Notes on a minibinder for Halopenitus YlmC

The target is sporulation protein YlmC, a member of the PRC-barrel domain family from Halopenitus.

Target sequence: MGEILGSSIAGYSVMTVDGEEIGTLVNVTMDSTTGDLRQFVIDPADRTPDFERNNEGHVEIPARTFRSRGDYVLVDPTPTDDPIARGRD

Starting binder: QNVELSFDLEEALKSKNPADLSFGLVIAIKSGDEEIAKELAKELKKMPDGAKLLKGIARTFEDDPEVQEFIKKV

Here is the predicted structure of the unmutated complex.
Amino acid sequence: MGEILGSSIAGYSVMTVDGEEIGTLVNVTMDSTTGDLRQFVIDPADRTPDFERNNEGHVEIPARTFRSRGDYVLVDPTPTDDPIARGRD
Amino acid sequence: QNVELSFDLEEALKSKNPADLSFGLVIAIKSGDEEIAKELAKELKKMPDGAKLLKGIARTFEDDPEVQEFIKKV
């Protein structure tokens, strides 16, 4: 309801800091009420068993895990003892 | 989709989508590209809710000193 979807920076490969490919960036979401960046929405690579997929088959990674952008969008979705960010539905 | 990966910050500058601008700003800050980061912040401030968008970035990356330092300057 209160989320804004990005549109013009889709298509980048997303990698973890450990070098594992997650997939291809589909979107980034933002809370339209607060302005917080929420999640990267990722179309998963063929073999990404370490990441749960939502009901649409996408992987959602909290935006706060972003580390850098070089050839890839680099994230550190460390297994923080708390699970990935909320908004995981 | 693989063909334009290197221009993403300039493409974000042309976007009027606040999520694109916000993520683009974070990319520029974290890449150390202060000049593009300043341009992206300027575009965000032109948005009707620009101050809210900058605060949202600060909250999202509250543990990131590079982002915090930059946001204090703008």

Nothing here is measured: all structures are predicted, and each outcome comes from comparing computed interfaces.

Trial 1 makes the binder edit Ser22Leu in helix 2, where the serine rests against target Leu37. The variant scores far below the starting design, which remains the template, the best design so far. No reliable pose emerges, so new contacts cannot be read. A branched leucine may need more room than this spot offers.

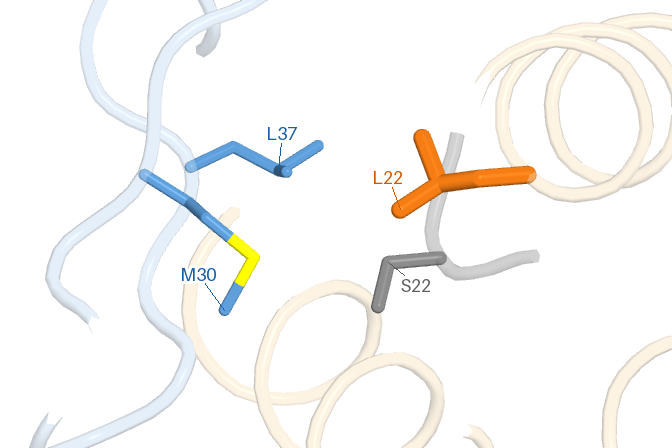
Ser22Leu beside target Met30 and Leu37, with the old side chain gray, the new one orange and target residues blue. Each close-up shows one of several predicted models, with close polar atoms joined by dashes; some don't hold up in repeat predictions, and the text doesn't count them.

Trial 2 pairs Asn17Tyr with Pro18Leu. Asn17, in a binder loop, hydrogen-bonds to the backbone of target Leu5, and Pro18, in helix 2, touches target Ile4 and Met30. The pair is predicted to destabilize the complex severely and is dropped. The binder's placement becomes uncertain. Losing either the short polar side chain or the rigid proline could be responsible.

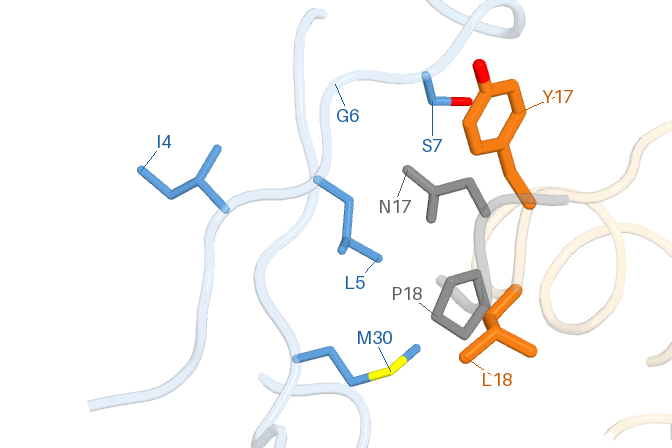
Asn17Tyr and Pro18Leu near target Ile4, Leu5 and Met30.

Trial 3 combines Asp20Asn in helix 2 with Lys52Met in helix 4. Asp20 lies against target Gly6 and Ser8, hydrogen-bonding to Ser8 and the Ser7–Ser8 backbone. Lys52 lies along target Thr33 and Thr34 and bonds to the Ser32–Thr33 backbone. The variant scores level with the template, which stays. Asn20 keeps the aspartate's contacts, while Met52 gives up the hydrogen bonds and extends its packing to target Gly35. Both changes may be tolerated, or their effects may cancel.

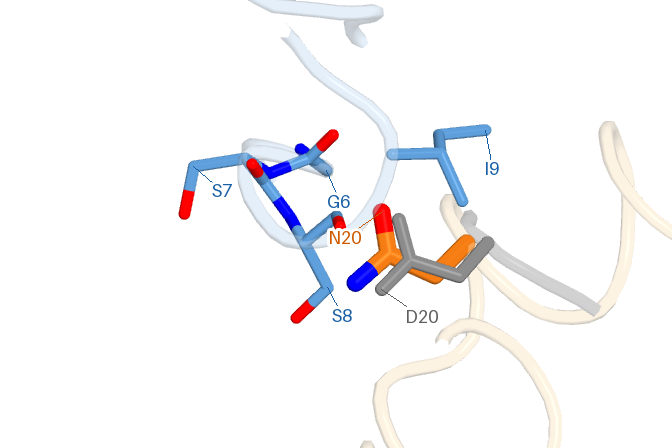
Asp20Asn beside target Gly6, Ser7, Ser8 and Ile9.

Trial 4 introduces Leu5Ile and Ala19Met. Binder Leu5, in helix 1, only grazes target Gly11 and Arg69, and Ala19, in helix 2, sits on target Met30. Together the edits score below the template and are discarded. Ile5 makes no lasting contact. Met19 spreads over target Ile4, Gly6, Val28, Met30 and Leu37, while binder Ser22 loses Leu37. The methionine may crowd its neighbours, though its effect cannot be separated from the isoleucine's.

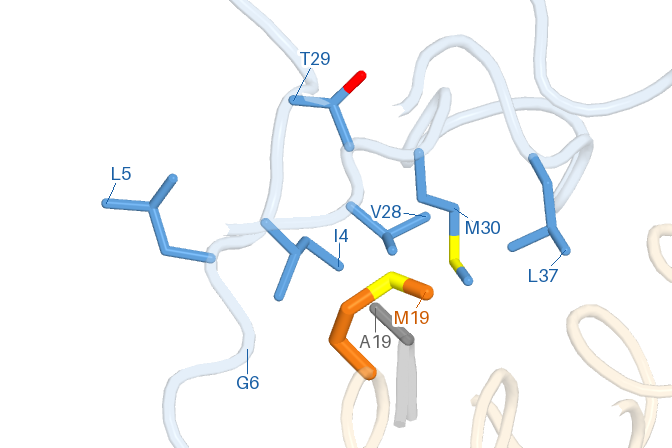
Ala19Met among target Ile4, Gly6, Val28, Met30 and Leu37.

Trial 5 tests Ser22Lys, again replacing the serine that touches target Leu37. The edit is predicted to destabilize the complex, so serine stays. Lys22 reaches target Met30 and Leu37 and hydrogen-bonds to the Gly35 backbone, but binder Thr60 stops packing on Leu37. With leucine also disfavored, this position seems to prefer a small side chain.

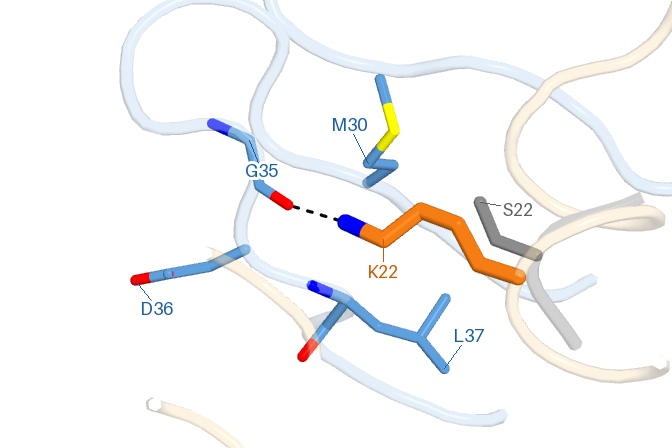
Ser22Lys near target Met30, Gly35 and Leu37.

Trial 6 makes Gln1Pro at the binder's N-terminus, where the glutamine has no stable contact with the target. Predicted stability is essentially unchanged, and the template is kept. Proline stays clear of the target too.

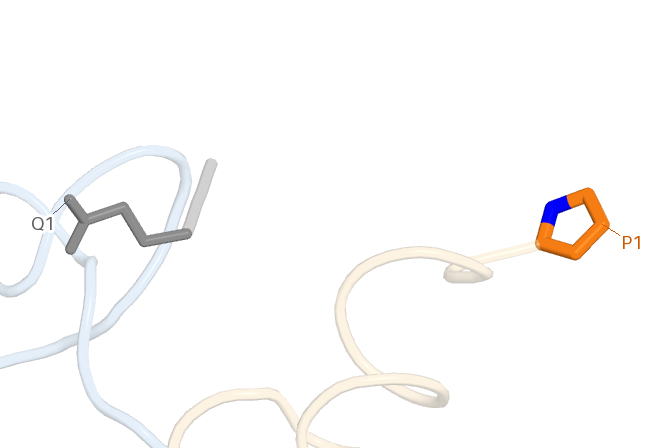
Gln1Pro, with the old binder overlaid on the new pose and no target residue near enough to draw.

Trial 7 tries Phe23Trp in helix 2. The phenylalanine nestles among target Ile9, Val28, Phe40 and Phe66. This variant scores above the template and replaces it. Trp23 keeps Val28 and Phe40, leaves Ile9 and Phe66, reaches Thr29, Leu37, Gln39 and Ala63, and hydrogen-bonds to the Thr29 backbone. Binder Lys30 gains target Arg67, while binder Ser22 loses Leu37 and binder Thr60 and Phe61 lose Arg64. The larger indole probably fills this mostly hydrophobic pocket better, and its NH offers a hydrogen bond that phenylalanine cannot.

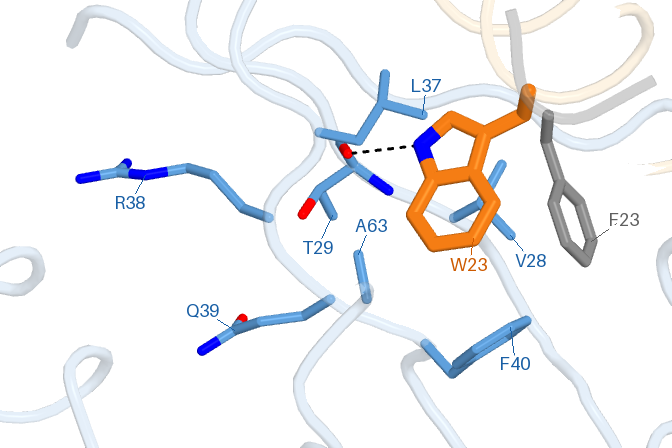
Phe23Trp among target Val28, Thr29, Leu37, Gln39, Phe40 and Ala63.

Trial 8 applies Trp23Gln to the tryptophan that occupies this pocket and bonds to target Thr29. A large destabilization is predicted, and tryptophan is retained. The model finds no dependable binding position. Glutamine can donate a hydrogen bond too, but it probably lacks the nonpolar surface needed against target Val28 and Phe40.

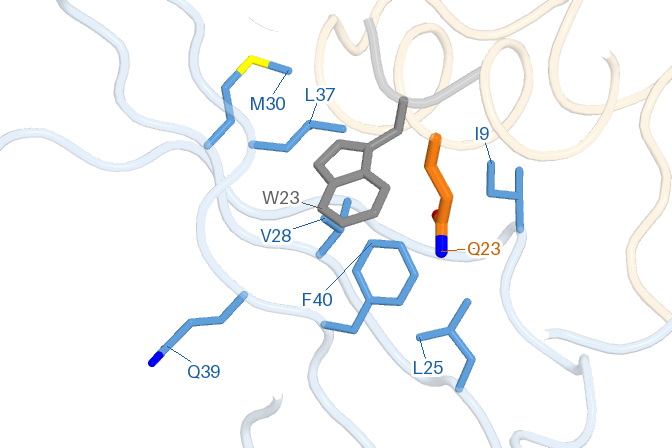
Trp23Gln near target Ile9, Val28, Leu37 and Phe40.

Trial 9 makes Phe61Trp in the loop after helix 4, where the phenylalanine touches target Ala63 and Phe66. The result falls below the template and is set aside. Trp61 meets the same partners, but binder Val26 loses target Phe66 and binder Lys30 loses target Arg67. The wider ring may nudge helix 2 off this patch without adding anything itself.

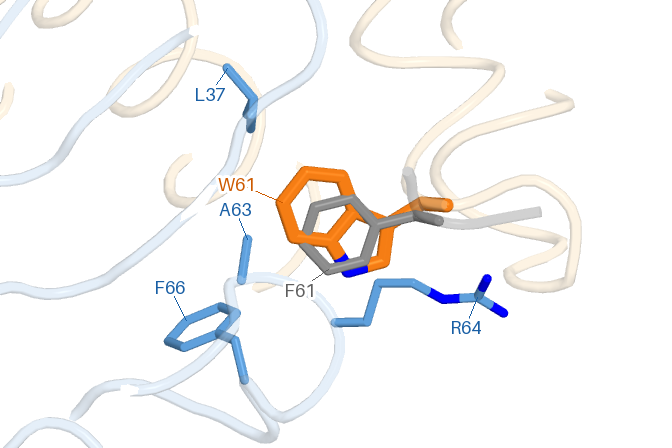
Phe61Trp beside target Ala63, Arg64 and Phe66.

Trial 10 tests Gln1Ser, at the terminal glutamine that stays away from the target. The edit is predicted to stabilize the complex and joins Trp23 in the template. Serine makes no lasting target contact either, so the contacts do not explain the gain.

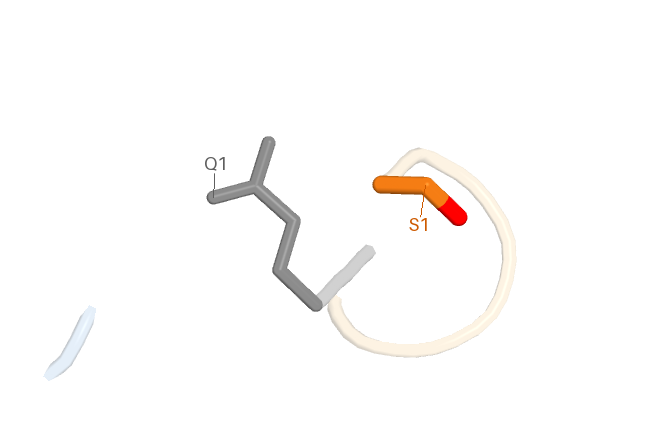
Gln1Ser, with the old binder overlaid on the new pose and no target residue within drawing range.

Trial 11 combines Lys38Arg in helix 3 with Leu53Trp in helix 4. Binder Lys38 has no persistent target contact, and Leu53 leans on target Met30. The pair scores above the template, and both edits are carried forward. Binder Arg38 remains off the interface. Trp53 covers target Met30, Ser32 and Gly35, and binder Ala19 now packs against Met30. A flat ring plausibly suits the small residues of this target loop, but neither edit is tested alone, so the credit stays with the pair.

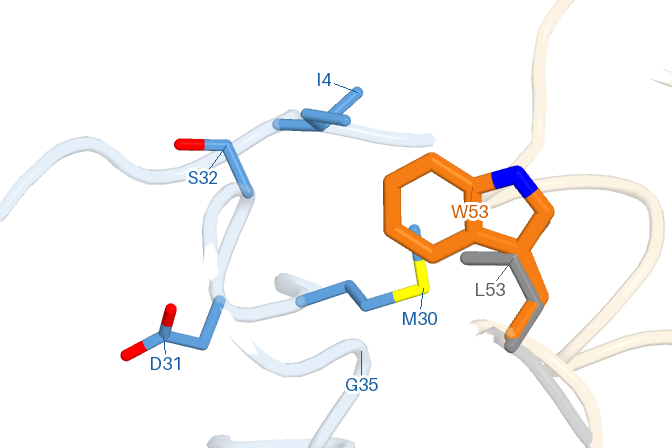
Leu53Trp near target Met30, Ser32 and Gly35.

Trial 12 joins Leu9Met with Asp20Asn. Binder Leu9, in helix 1, just brushes target Arg69, and Asp20 holds the target's Gly6–Ser8 stretch through packing and hydrogen bonds. The variant lands far below the template and is dropped. Met9 has no steady partner, and Asn20 keeps only its Gly6 packing and a bond to Ser8. Binder Phe7 picks up target Ile9 and Tyr12, binder Asp8 loses Tyr12, and Trp23 loses its bond to target Thr29. This suggests a shifted pose. Asn20 kept its contacts in trial 3, so the cause may be Met9, the combination or the newer template.

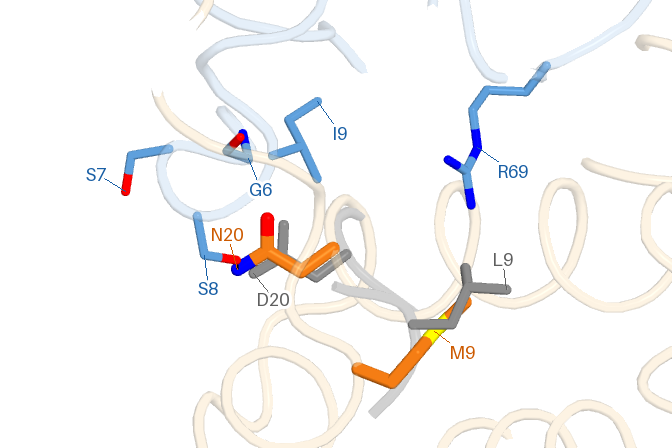
Leu9Met and Asp20Asn near target Gly6, Ser7, Ser8 and Arg69.

Trial 13 makes Asp8Leu in helix 1. The aspartate packs against and hydrogen-bonds to target Tyr12, and forms a salt bridge with target Arg69. Leucine here is predicted to destabilize the complex, so Asp8 stays. Only its Tyr12 packing survives. Binder Ser22 regains target Leu37, while Trp23 trades target Thr29, Leu37 and Gln39 for packing and a backbone bond with target Ile9. The carboxylate likely helps set the binder's position through polar links that leucine cannot make.

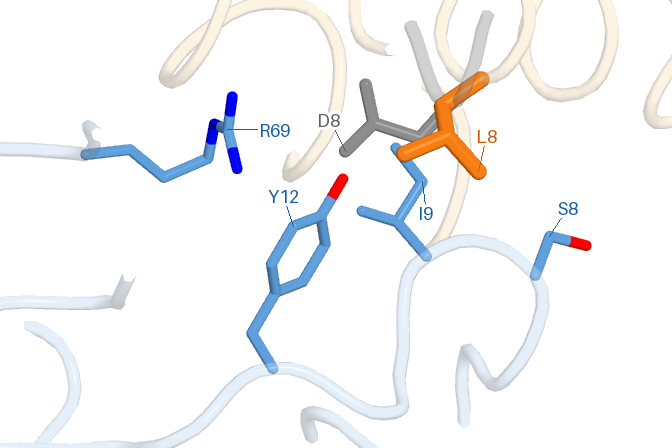
Asp8Leu beside target Tyr12 and Arg69.

Trial 14 introduces Ile57Arg in helix 4, where the isoleucine makes only glancing contact with target Gly35 and Leu37. It scores far below the template, which is unchanged. No trustworthy pose is obtained. A long charged side chain may sit badly beside Leu37 or disturb the binder's own packing.

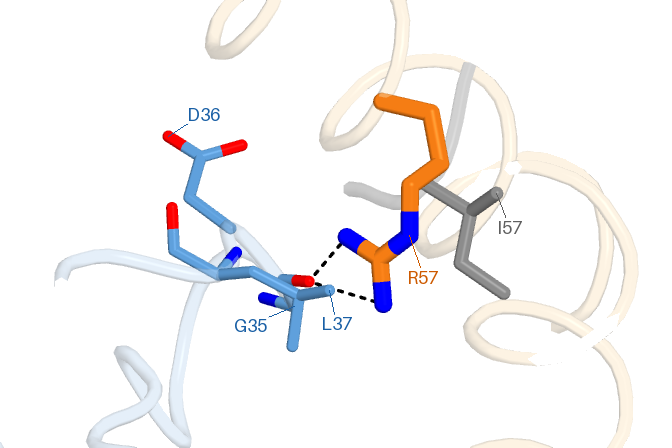
Ile57Arg near target Gly35, Asp36 and Leu37.

Trial 15 tries Trp23Thr, at the tryptophan that spans the pocket from target Val28 to Ala63 and bonds to Thr29. The predicted destabilization is large, and Trp23 remains. Thr23 reaches only target Ile9 and Val28. Binder Val26 loses target Leu37, and binder Thr60 regains target Arg64. Threonine probably leaves much of the pocket empty, consistent with both aromatic residues faring better here than either smaller polar one.

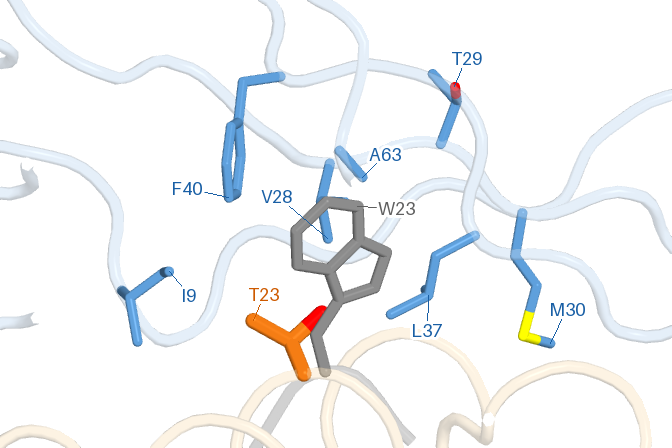
Trp23Thr among target Ile9, Val28, Thr29, Leu37 and Phe40.

Trial 16 makes Thr60Phe in helix 4. The threonine packs against target Leu37 and hydrogen-bonds to its backbone. The variant scores far below the template and is not kept. Phe60 touches target Leu37, Ala63 and Arg64 but lacks the hydrogen bond. Binder Pro18 gains target Ile4, while binder Lys30 loses target Arg67, Lys52 loses its bond to target Thr33, and Phe61 loses target Ala63. The ring probably both removes a polar anchor and pushes nearby residues out of place.

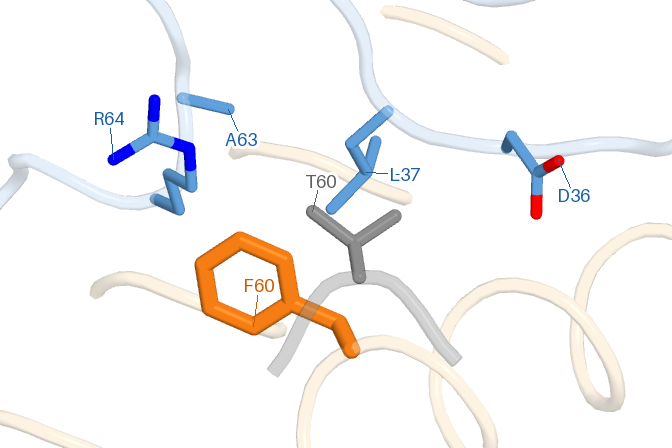
Thr60Phe beside target Leu37, Ala63 and Arg64.

The best design overall is the template from trial 11, carrying Gln1Ser, Phe23Trp, Lys38Arg and Leu53Trp. It scores far above the starting binder, and its interface is predicted with confidence.

Final binder: SNVELSFDLEEALKSKNPADLSWGLVIAIKSGDEEIARELAKELKKMPDGAKWLKGIARTFEDDPEVQEFIKKV

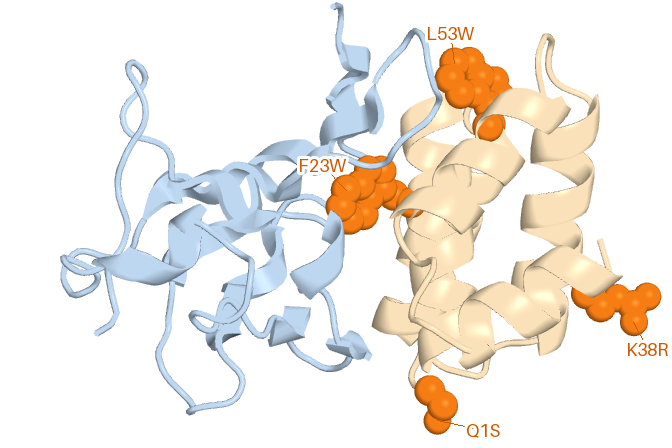
The final complex, with the target pale blue, the binder pale orange and side chains that differ from the start as orange spheres.

The predictions favor a large aromatic residue at binder position 23, with tryptophan the best of those tried, filling the pocket around target Val28, Leu37 and Phe40 and bonding to the Thr29 backbone. Beside it, binder Val26, Ile27, Lys30 and Phe61 cover target Phe66, with phenylalanine preferred to tryptophan at 61. Binder Pro18, Ala19 and Trp53 cover target Met30, though the support for Trp53 comes from a paired edit.

Around this core, the models favor short polar side chains: binder Asp8 facing target Tyr12 and Arg69, Thr60 bonding to the target's Leu37 backbone, and, less firmly established, Asn17 and Asp20 along target Leu5 to Ser8. Binder Lys52 and Arg59 hold the target's Ser32–Asp36 loop, although the lysine may be replaceable and the arginine is untested.

The predictions argue against a smaller polar residue at binder position 23, added bulk at 22, 60 or 61, arginine at 57, and leucine in place of the charge at 8. Reaching more target residues is no advantage in itself, since several larger side chains do so while established contacts slip away and the design scores lower.